# Reading an antibody interface with an ArsR-family regulator

The starting design is an antibody Fv modelled against an ArsR-family transcriptional regulator from Alphaproteobacteria. Nothing here has been measured: structures and outcomes alike are computational predictions.

Target sequence: MTSVHATLQRPENTAPIFAALGDPWRLSIVERLGEDGPLPTSRLNGPGSGVTRQGITKHLRVLEQAGLVESFRVGRDRFWRLRVEQLVIARRYLDQVSAEWEDRLARLKSLVEG

Starting design: VH: QVQLQESGPGLVKPSETLSLTCTVSGFSVSRGSWHWVRQAPGKGLEWLGVIMAEGATIYNTPFTSRLTISVDTSKNQFSLKLSSVTAADTAVYYCAREVYFSFHHWGQGTLVTVSS VL: EIVLTQSPDFQSVTPKEKVTITCRASQSIKYLLHWYQQKPDQSPKLLIKHAELLESGIPSRFSGSGSGTDFTLTINSLEAEDAATYYCQQNYSDLPTFGQGTKLEIK

Predicted structure:
């Protein structure tokens, strides 16, 4: 290895992950699946608005295309579960951005205080 | 604060049914994914199965013919029944709750001995 | 079935030493590996989730790393209370499995 030291981890495009999470309803679905485990589509109703099953299915397809959820069958029912690997990727990106800002602020503080 | 507590007979005779109950407090059993895990004396951990929403269950392959996991929402409990037990079923039995793919909450465990 | 193989099975360790435990999966499980600590006559306790994320309340001397098939739990400066059996666990598949365990004892 000719390159030594800090490697920023950007193995995949993170924008689609954040785009899929950029909706209050889809965030609610992710939270429900994380806390409750796998759920059938019928248990993933939106926050009290009377959202149709077709609307719920559209949100699940957006999450699925971003790799955030997957489906499987138990008997006749389709259940949805999180794929946490994509959340880990998003978290790692945010951690890297935060660390870079902390480094910049520490360097600025050192220059000002001398 | 979610808490889990196993209860049931500590001694079961061969060929009979082992029956355990996990009492859940601080959270509704009607939500969540509820697991049973066991550990034979001096051995490692063995996952038995899970009950999920709407009573959906997944059982570990060796137990599919003998294991039943169920929920009693009125008592906020979930239960395990393992039929046709042998000495090989002697173990400490744990109930556990899965949160974000890990077993974050565990009961204290209860030893069940299968003996004549 | 996804088999998790831990190494070593047993290790006698001196306080203050760095301890490394490995877990190898029979197929890729991405980041879906967790570490538990179990002391005698106690239930397992979650230490590390998703390969590297330290559970709240766990001392910072514990860390985890790895992805795919090869994972490591590290205790950077062993303390006497760390004597326990450690298990890795995966839930990448519908059938969660545990490693066989690694027992740490104090010399």
């Amino acid at each position: 290895m000719t390159s030594v030291h800090a490697t920023l981890q950007r193995p995949e495009n993170t924008a689609p992950i954040f785009a899929a999470l950029g909706d209050p309803w889809r965030l609610s679905i992710v939270e429900r699946l994380g806390e409750d485990g796998p759920l059938p589509t019928s248990r993933l109703n939106g926050p009290g608005s009377g959202v149709t099953r077709q609307g719920i299915t559209k949100h699940l397809r957006v999450l699925e295309q971003a790799g955030l959820v997957e489906s499987f069958r138990v008997g006749r029912d389709r259940f949805w579960r999180l794929r946490v690997e994509q959340l880990v990727i998003a978290r790692r990106y945010l951690d890297q951005v935060s660390a870079e800002w902390e480094d910049r602020l520490a360097r600025l503080k050192s220059l000002v205080e001398g | 604060q979610v808490q889990l507590q196993e209860s049931g007979p500590g001694l079961v005779k061969p060929s009979e049914t082992l029956s355990l109950t996990c009492t859940v407090s601080g959270f509704s059993v009607s939500r969540g994914s509820w697991h049973w895990v066991r550990q034979a004396p001096g051995k490692g951990l063995e996952w038995l199965g899970v009950i999920m929403a709407e009573g959906a269950t997944i059982y570990n392959t060796p137990f599919t013919s003998r294991l039943t996991i169920s929920v009693d929402t009125s008592k906020n409990q979930f239960s395990l029944k393992l039929s046709s037990v042998t000495a090989a079923d002697t173990a400490v039995y744990y109930c556990a709750r899965e949160v974000y793919f890990s077993f974050h909450h565990w009961g204290q465990g209860t030893l069940v001995t299968v003996s004549s | 079935e996804i088999v998790l193989t831990q190494s070593p099975d047993f290790q006698s360790v001196t306080p203050k030493e760095k301890v490394t435990i490995t877990c190898r999966a029979s197929q890729s499980i991405k980041y879906l590996l967790h570490w538990y600590q179990q002391k005698p006559d106690q239930s397992p306790k979650l230490l590390i989730k998703h390969a590297e994320l330290l559970e709240s309340g766990i001392p910072s001397r514990f860390s985890g790393s790895g992805s795919g098939t090869d994972f490591t739990l590290t205790i950077n400066s062993l303390e006497a209370e760390d004597a326990a059996t450690y298990y890795c666990q995966q839930n990448y598949s519908d059938l969660p499995t545990f490693g066989q365990g690694t027992k740490l004892e104090i010399k």

Binder residues are marked HC (heavy chain) or LC (light chain), and unmarked residues belong to the target. Numbering runs sequentially along each chain and follows no antibody scheme.

The heavy chain meets the end of a target helix and the loop beyond it. HC Y100 and HC S33 make backbone hydrogen bonds with G34 and D36, respectively, while HC R31 forms a salt bridge with D36 and HC M52 rests against P38. The light chain lies along the helix carrying V84, E85, V88, R91 and R92, and reaches R81 on the preceding strand.

Each variant is made from, and compared with, the best design so far, called the template.

## The light chain around R81 and V84

What does LC H50->F do? This CDR-L2 histidine leans against V84.

Result: Predicted binding is about the same, and the histidine stays. Phenylalanine keeps the V84 contact, suggesting that either ring covers this valine adequately.

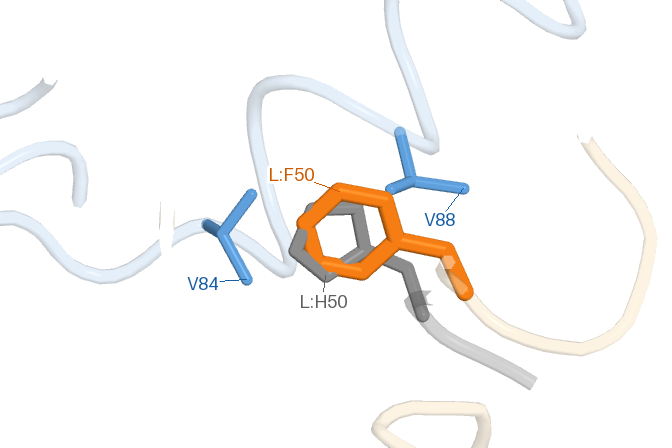
LC H50->F beside V84 and V88, with the old side chain gray, the new one orange and target residues blue. Dashes in these pictures mark polar contacts in a single prediction; some don't hold up in repeat predictions, and the text doesn't count them.

How does LC D94->L compare? The aspartate, in CDR-L3, forms a salt bridge with R81.

Result: The variant is predicted to bind better and becomes the template. Leucine lies against F72 and R81. Elsewhere, HC F101 gains contact with R81, LC H50 reaches V88, and LC Y92 adds a backbone hydrogen bond to R81. The ring of F72 and the hydrocarbon stem of R81 offer a nonpolar surface, and covering it may be worth more than the charge pair.

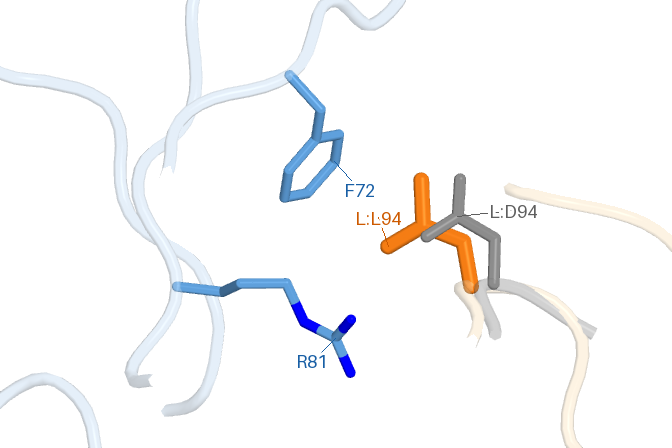
LC D94->L with target residues F72 and R81.

What follows from LC L32->N? In the template, this CDR-L1 leucine touches V84 and E85.

Result: Better binding is predicted, so the mutation is carried forward. Asparagine trades those contacts for a hydrogen bond to E85, while LC Y31 gains contact with E85 and LC H50 loses V88. A small polar amide is probably a more suitable neighbor for the charged glutamate than leucine is.

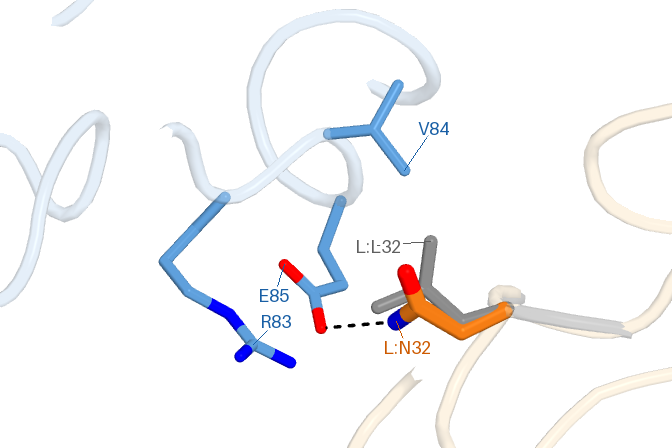
LC L32->N near R83, V84 and E85.

## Around D36 and R91

What happens with HC S33->D? This CDR-H1 serine bonds backbone to backbone with D36 and makes a further hydrogen bond to that residue's main chain.

Result: This variant is predicted to bind far worse and is set aside. Its placement on the target is too uncertain for new contacts to be read. Plausibly, aspartate cannot replace the serine hydroxyl as a hydrogen-bond donor, and it brings extra bulk and negative charge close to the acidic D36.

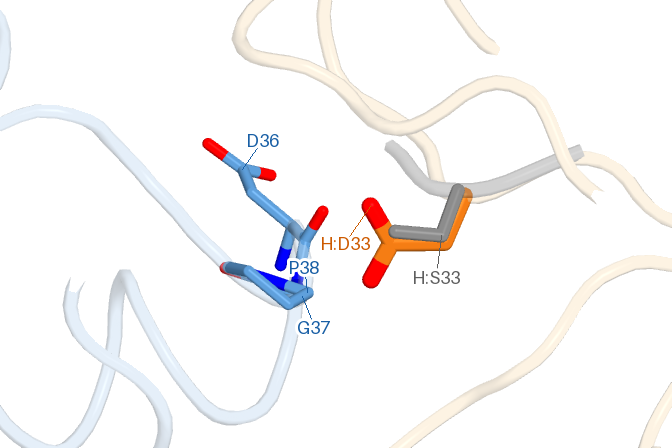
HC S33->D laid onto the template's pose, beside D36, G37 and P38.

How does LC L53->T fare? The leucine, in CDR-L2, rests against R91.

Result: There is little change in predicted binding, and the template is kept. The shorter threonine only grazes R91, which suggests that the leucine's contact contributes little.

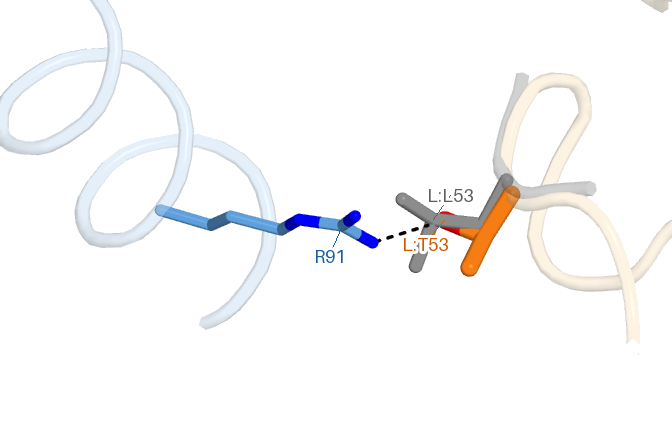
LC L53->T next to R91.

What is the effect of LC E52->M? This CDR-L2 glutamate makes salt bridges with R91 and R92.

Result: The variant is predicted to bind about as well as the template and is not adopted. Methionine lies along V88 and R92, so nonpolar contact may roughly compensate for the lost charge pairing.

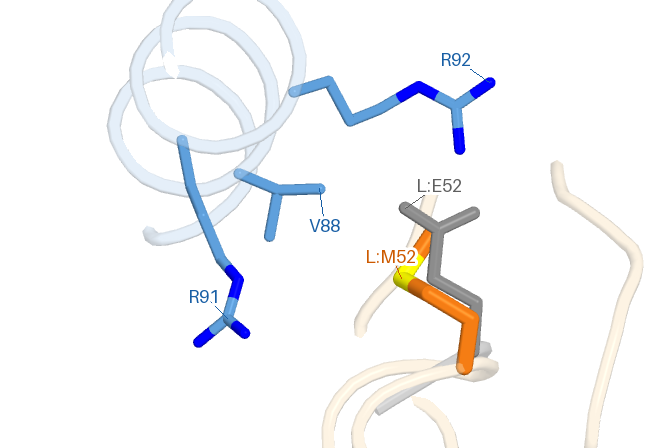
LC E52->M with V88, R91 and R92.

What about LC L53->Y? The template still has leucine here, in contact with R91.

Result: Predicted binding holds level, and leucine remains. Tyrosine also rests on R91, while HC V99 gains contact with E35 and LC E52 loses its salt bridge to R91. With threonine, leucine and tyrosine faring alike, this position appears tolerant of size and shape.

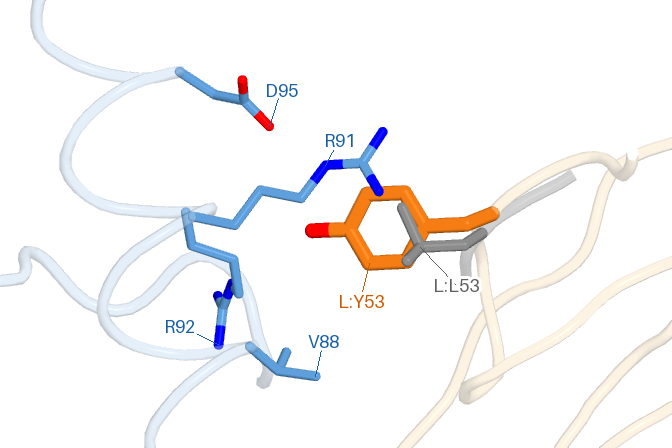
LC L53->Y among V88, R91, R92 and D95.

## The heavy chain near R43 and D36

What comes of the charge reversal HC E54->R? The glutamate, in CDR-H2, forms a salt bridge with R43.

Result: Binding is predicted to be similar, so the template stands. Arginine contacts P40 and pairs with D77. HC A53 also gains contact with P40, while LC Y92 loses a backbone hydrogen bond to R83. The target offers partners of both signs here, which may be why either charge serves.

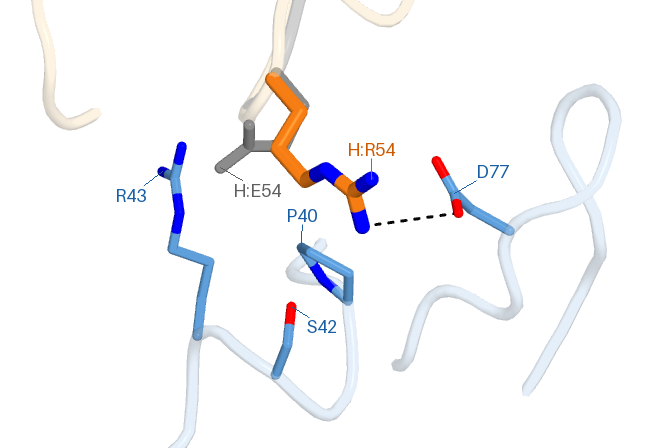
HC E54->R with P40, S42, R43 and D77.

How does the design respond to HC F27->G? This CDR-H1 phenylalanine only brushes D36.

Result: Predicted binding hardly moves, and the mutation is left out. Glycine makes no consistent contact with the target, and the missing ring was probably doing little at the interface.

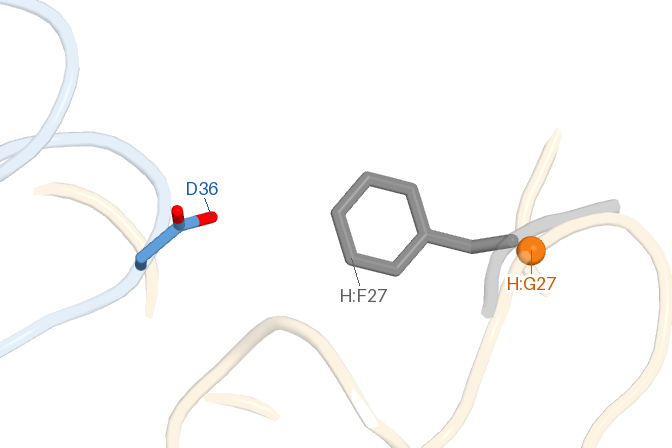
HC F27->G near D36.

## The CDR3 loops along the R81 strand

What does HC F101->L do? The phenylalanine, in CDR-H3, sits against R81, L82 and V84.

Result: The leucine variant is predicted to bind better and takes over as the template. Of those contacts it keeps only V84, and HC S33 loses its additional hydrogen bond to the D36 backbone. The contacts do not explain the gain, although a smaller nonpolar side chain may fit with less strain.

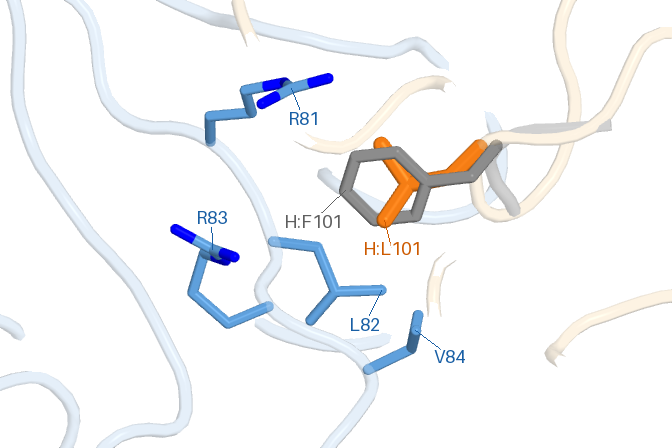
HC F101->L beside R81, L82, R83 and V84.

How does LC S93->D compare? This CDR-L3 serine makes a backbone hydrogen bond to R81.

Result: No clear difference in binding is predicted, and serine is retained. Aspartate has only marginal contact with R81 and forms no salt bridge. Placing opposite charges near each other does not ensure that they pair.

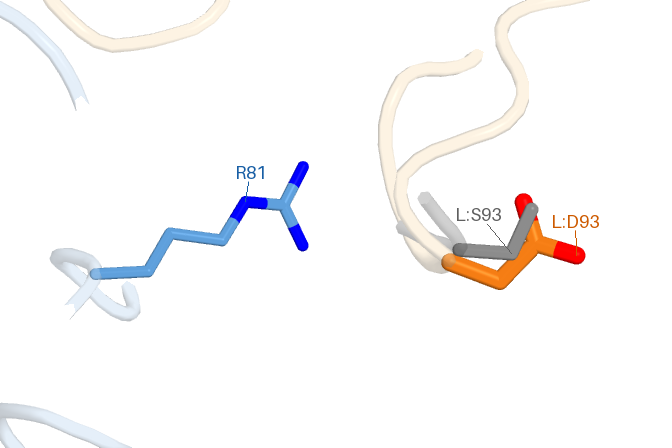
LC S93->D next to R81.

## The heavy chain from E35 to R43

What happens with HC F27->R? The template's phenylalanine has just a glancing contact with D36.

Result: The variant is predicted to bind much like the template, which is kept. Arginine forms salt bridges with E35 and D36, whose benefit may be offset by the cost of drawing charged groups out of water. Together with the glycine variant, this suggests that little depends on this side chain.

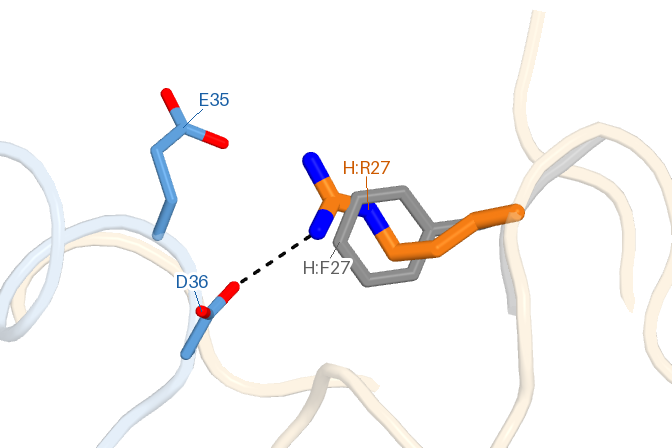
HC F27->R with E35 and D36.

What follows from HC A53->F? This CDR-H2 alanine lies at the edge of contact with P38, L39, P40, R43 and F79.

Result: Predicted binding is essentially unchanged, so alanine stays. The ring settles against L39, P40 and R43. HC G32 gains a backbone hydrogen bond with D36, and HC S33 regains its additional bond to that residue. The contacts leave it unclear why this fuller interface brings no advantage.

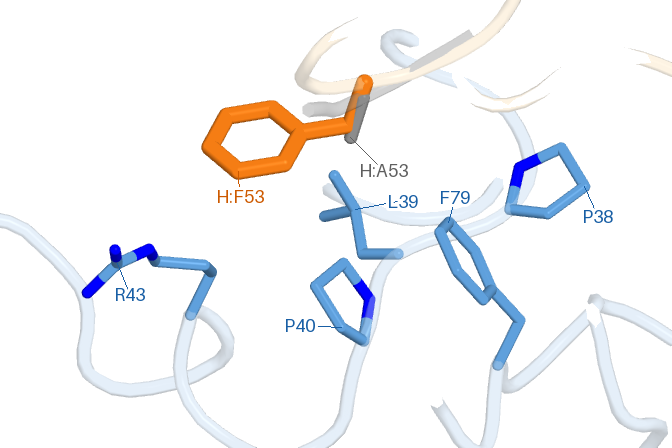
HC A53->F among P38, L39, P40, R43 and F79.

How does HC S30->Y fare? The serine, in CDR-H1, scarcely reaches R43.

Result: The two designs are predicted to bind about equally, and the template remains. Tyrosine lies against R43 and hydrogen-bonds to it. Holding a flexible arginine in place may cost about as much as these contacts return.

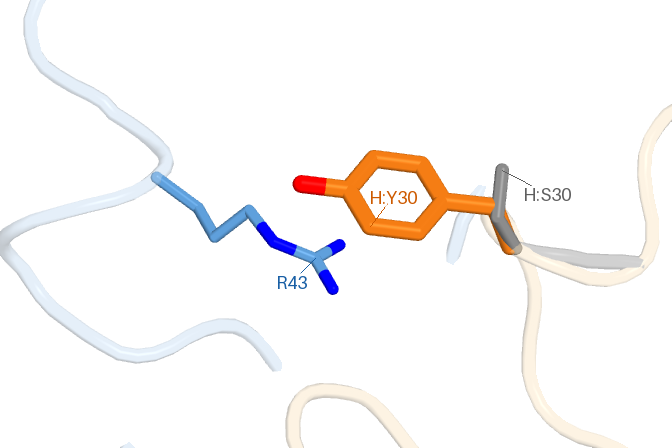
HC S30->Y beside R43.

What is the effect of HC R97->Q? This CDR-H3 arginine forms a salt bridge with E35 and a hydrogen bond to its backbone.

Result: Predicted binding stays about level, and arginine is kept. The shorter, neutral glutamine hardly meets E35, suggesting that the arginine's interactions bring little net benefit.

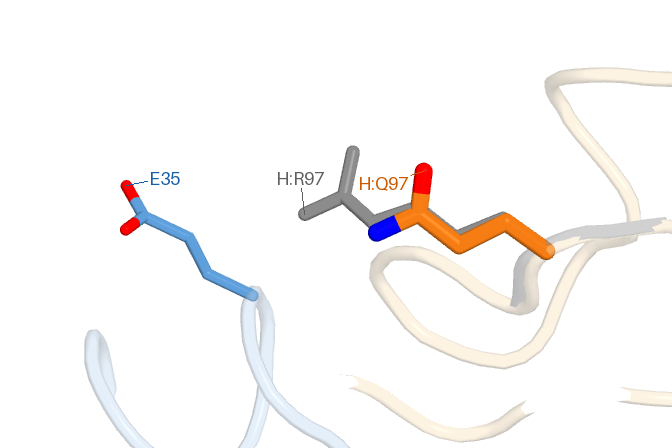
HC R97->Q next to E35.

## The whole interface

The best design overall carries LC D94->L, LC L32->N and HC F101->L. It is predicted to bind far better than the starting design, and its interface is modelled with confidence.

Final design: VH: QVQLQESGPGLVKPSETLSLTCTVSGFSVSRGSWHWVRQAPGKGLEWLGVIMAEGATIYNTPFTSRLTISVDTSKNQFSLKLSSVTAADTAVYYCAREVYLSFHHWGQGTLVTVSS VL: EIVLTQSPDFQSVTPKEKVTITCRASQSIKYNLHWYQQKPDQSPKLLIKHAELLESGIPSRFSGSGSGTDFTLTINSLEAEDAATYYCQQNYSLLPTFGQGTKLEIK

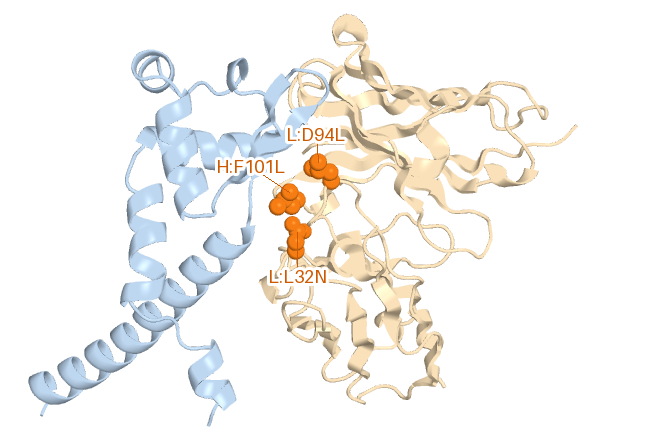
The final complex, with the target pale blue, the binder pale orange and the side chains that differ from the start as orange spheres.

In this model, backbone hydrogen bonds run through the interface: HC S33 to D36, HC Y100 to G34, and LC N91, LC Y92 and LC S93 to R81. Around them, HC R31 pairs with D36, HC M52 covers P38, and LC Y31 spans E85, V88 and R92. Most of these positions were not varied, so their side-chain preferences remain open.

The predictions favor nonpolar leucine over aspartate at LC 94, against F72 and R81, and leucine over the bulkier phenylalanine at HC 101, against V84. At LC 32 they favor polar asparagine near E85, although its hydrogen bond is not among the final model's contacts. They also favor keeping the small, neutral serine at HC 33 and strongly disfavor aspartate there.

Elsewhere, extra salt bridges or larger rings give no predicted advantage at the positions tried. What the predictions favor for this target is well-fitting side chains along the stretch from R81 to E85, with the backbone pairing at D36 left intact.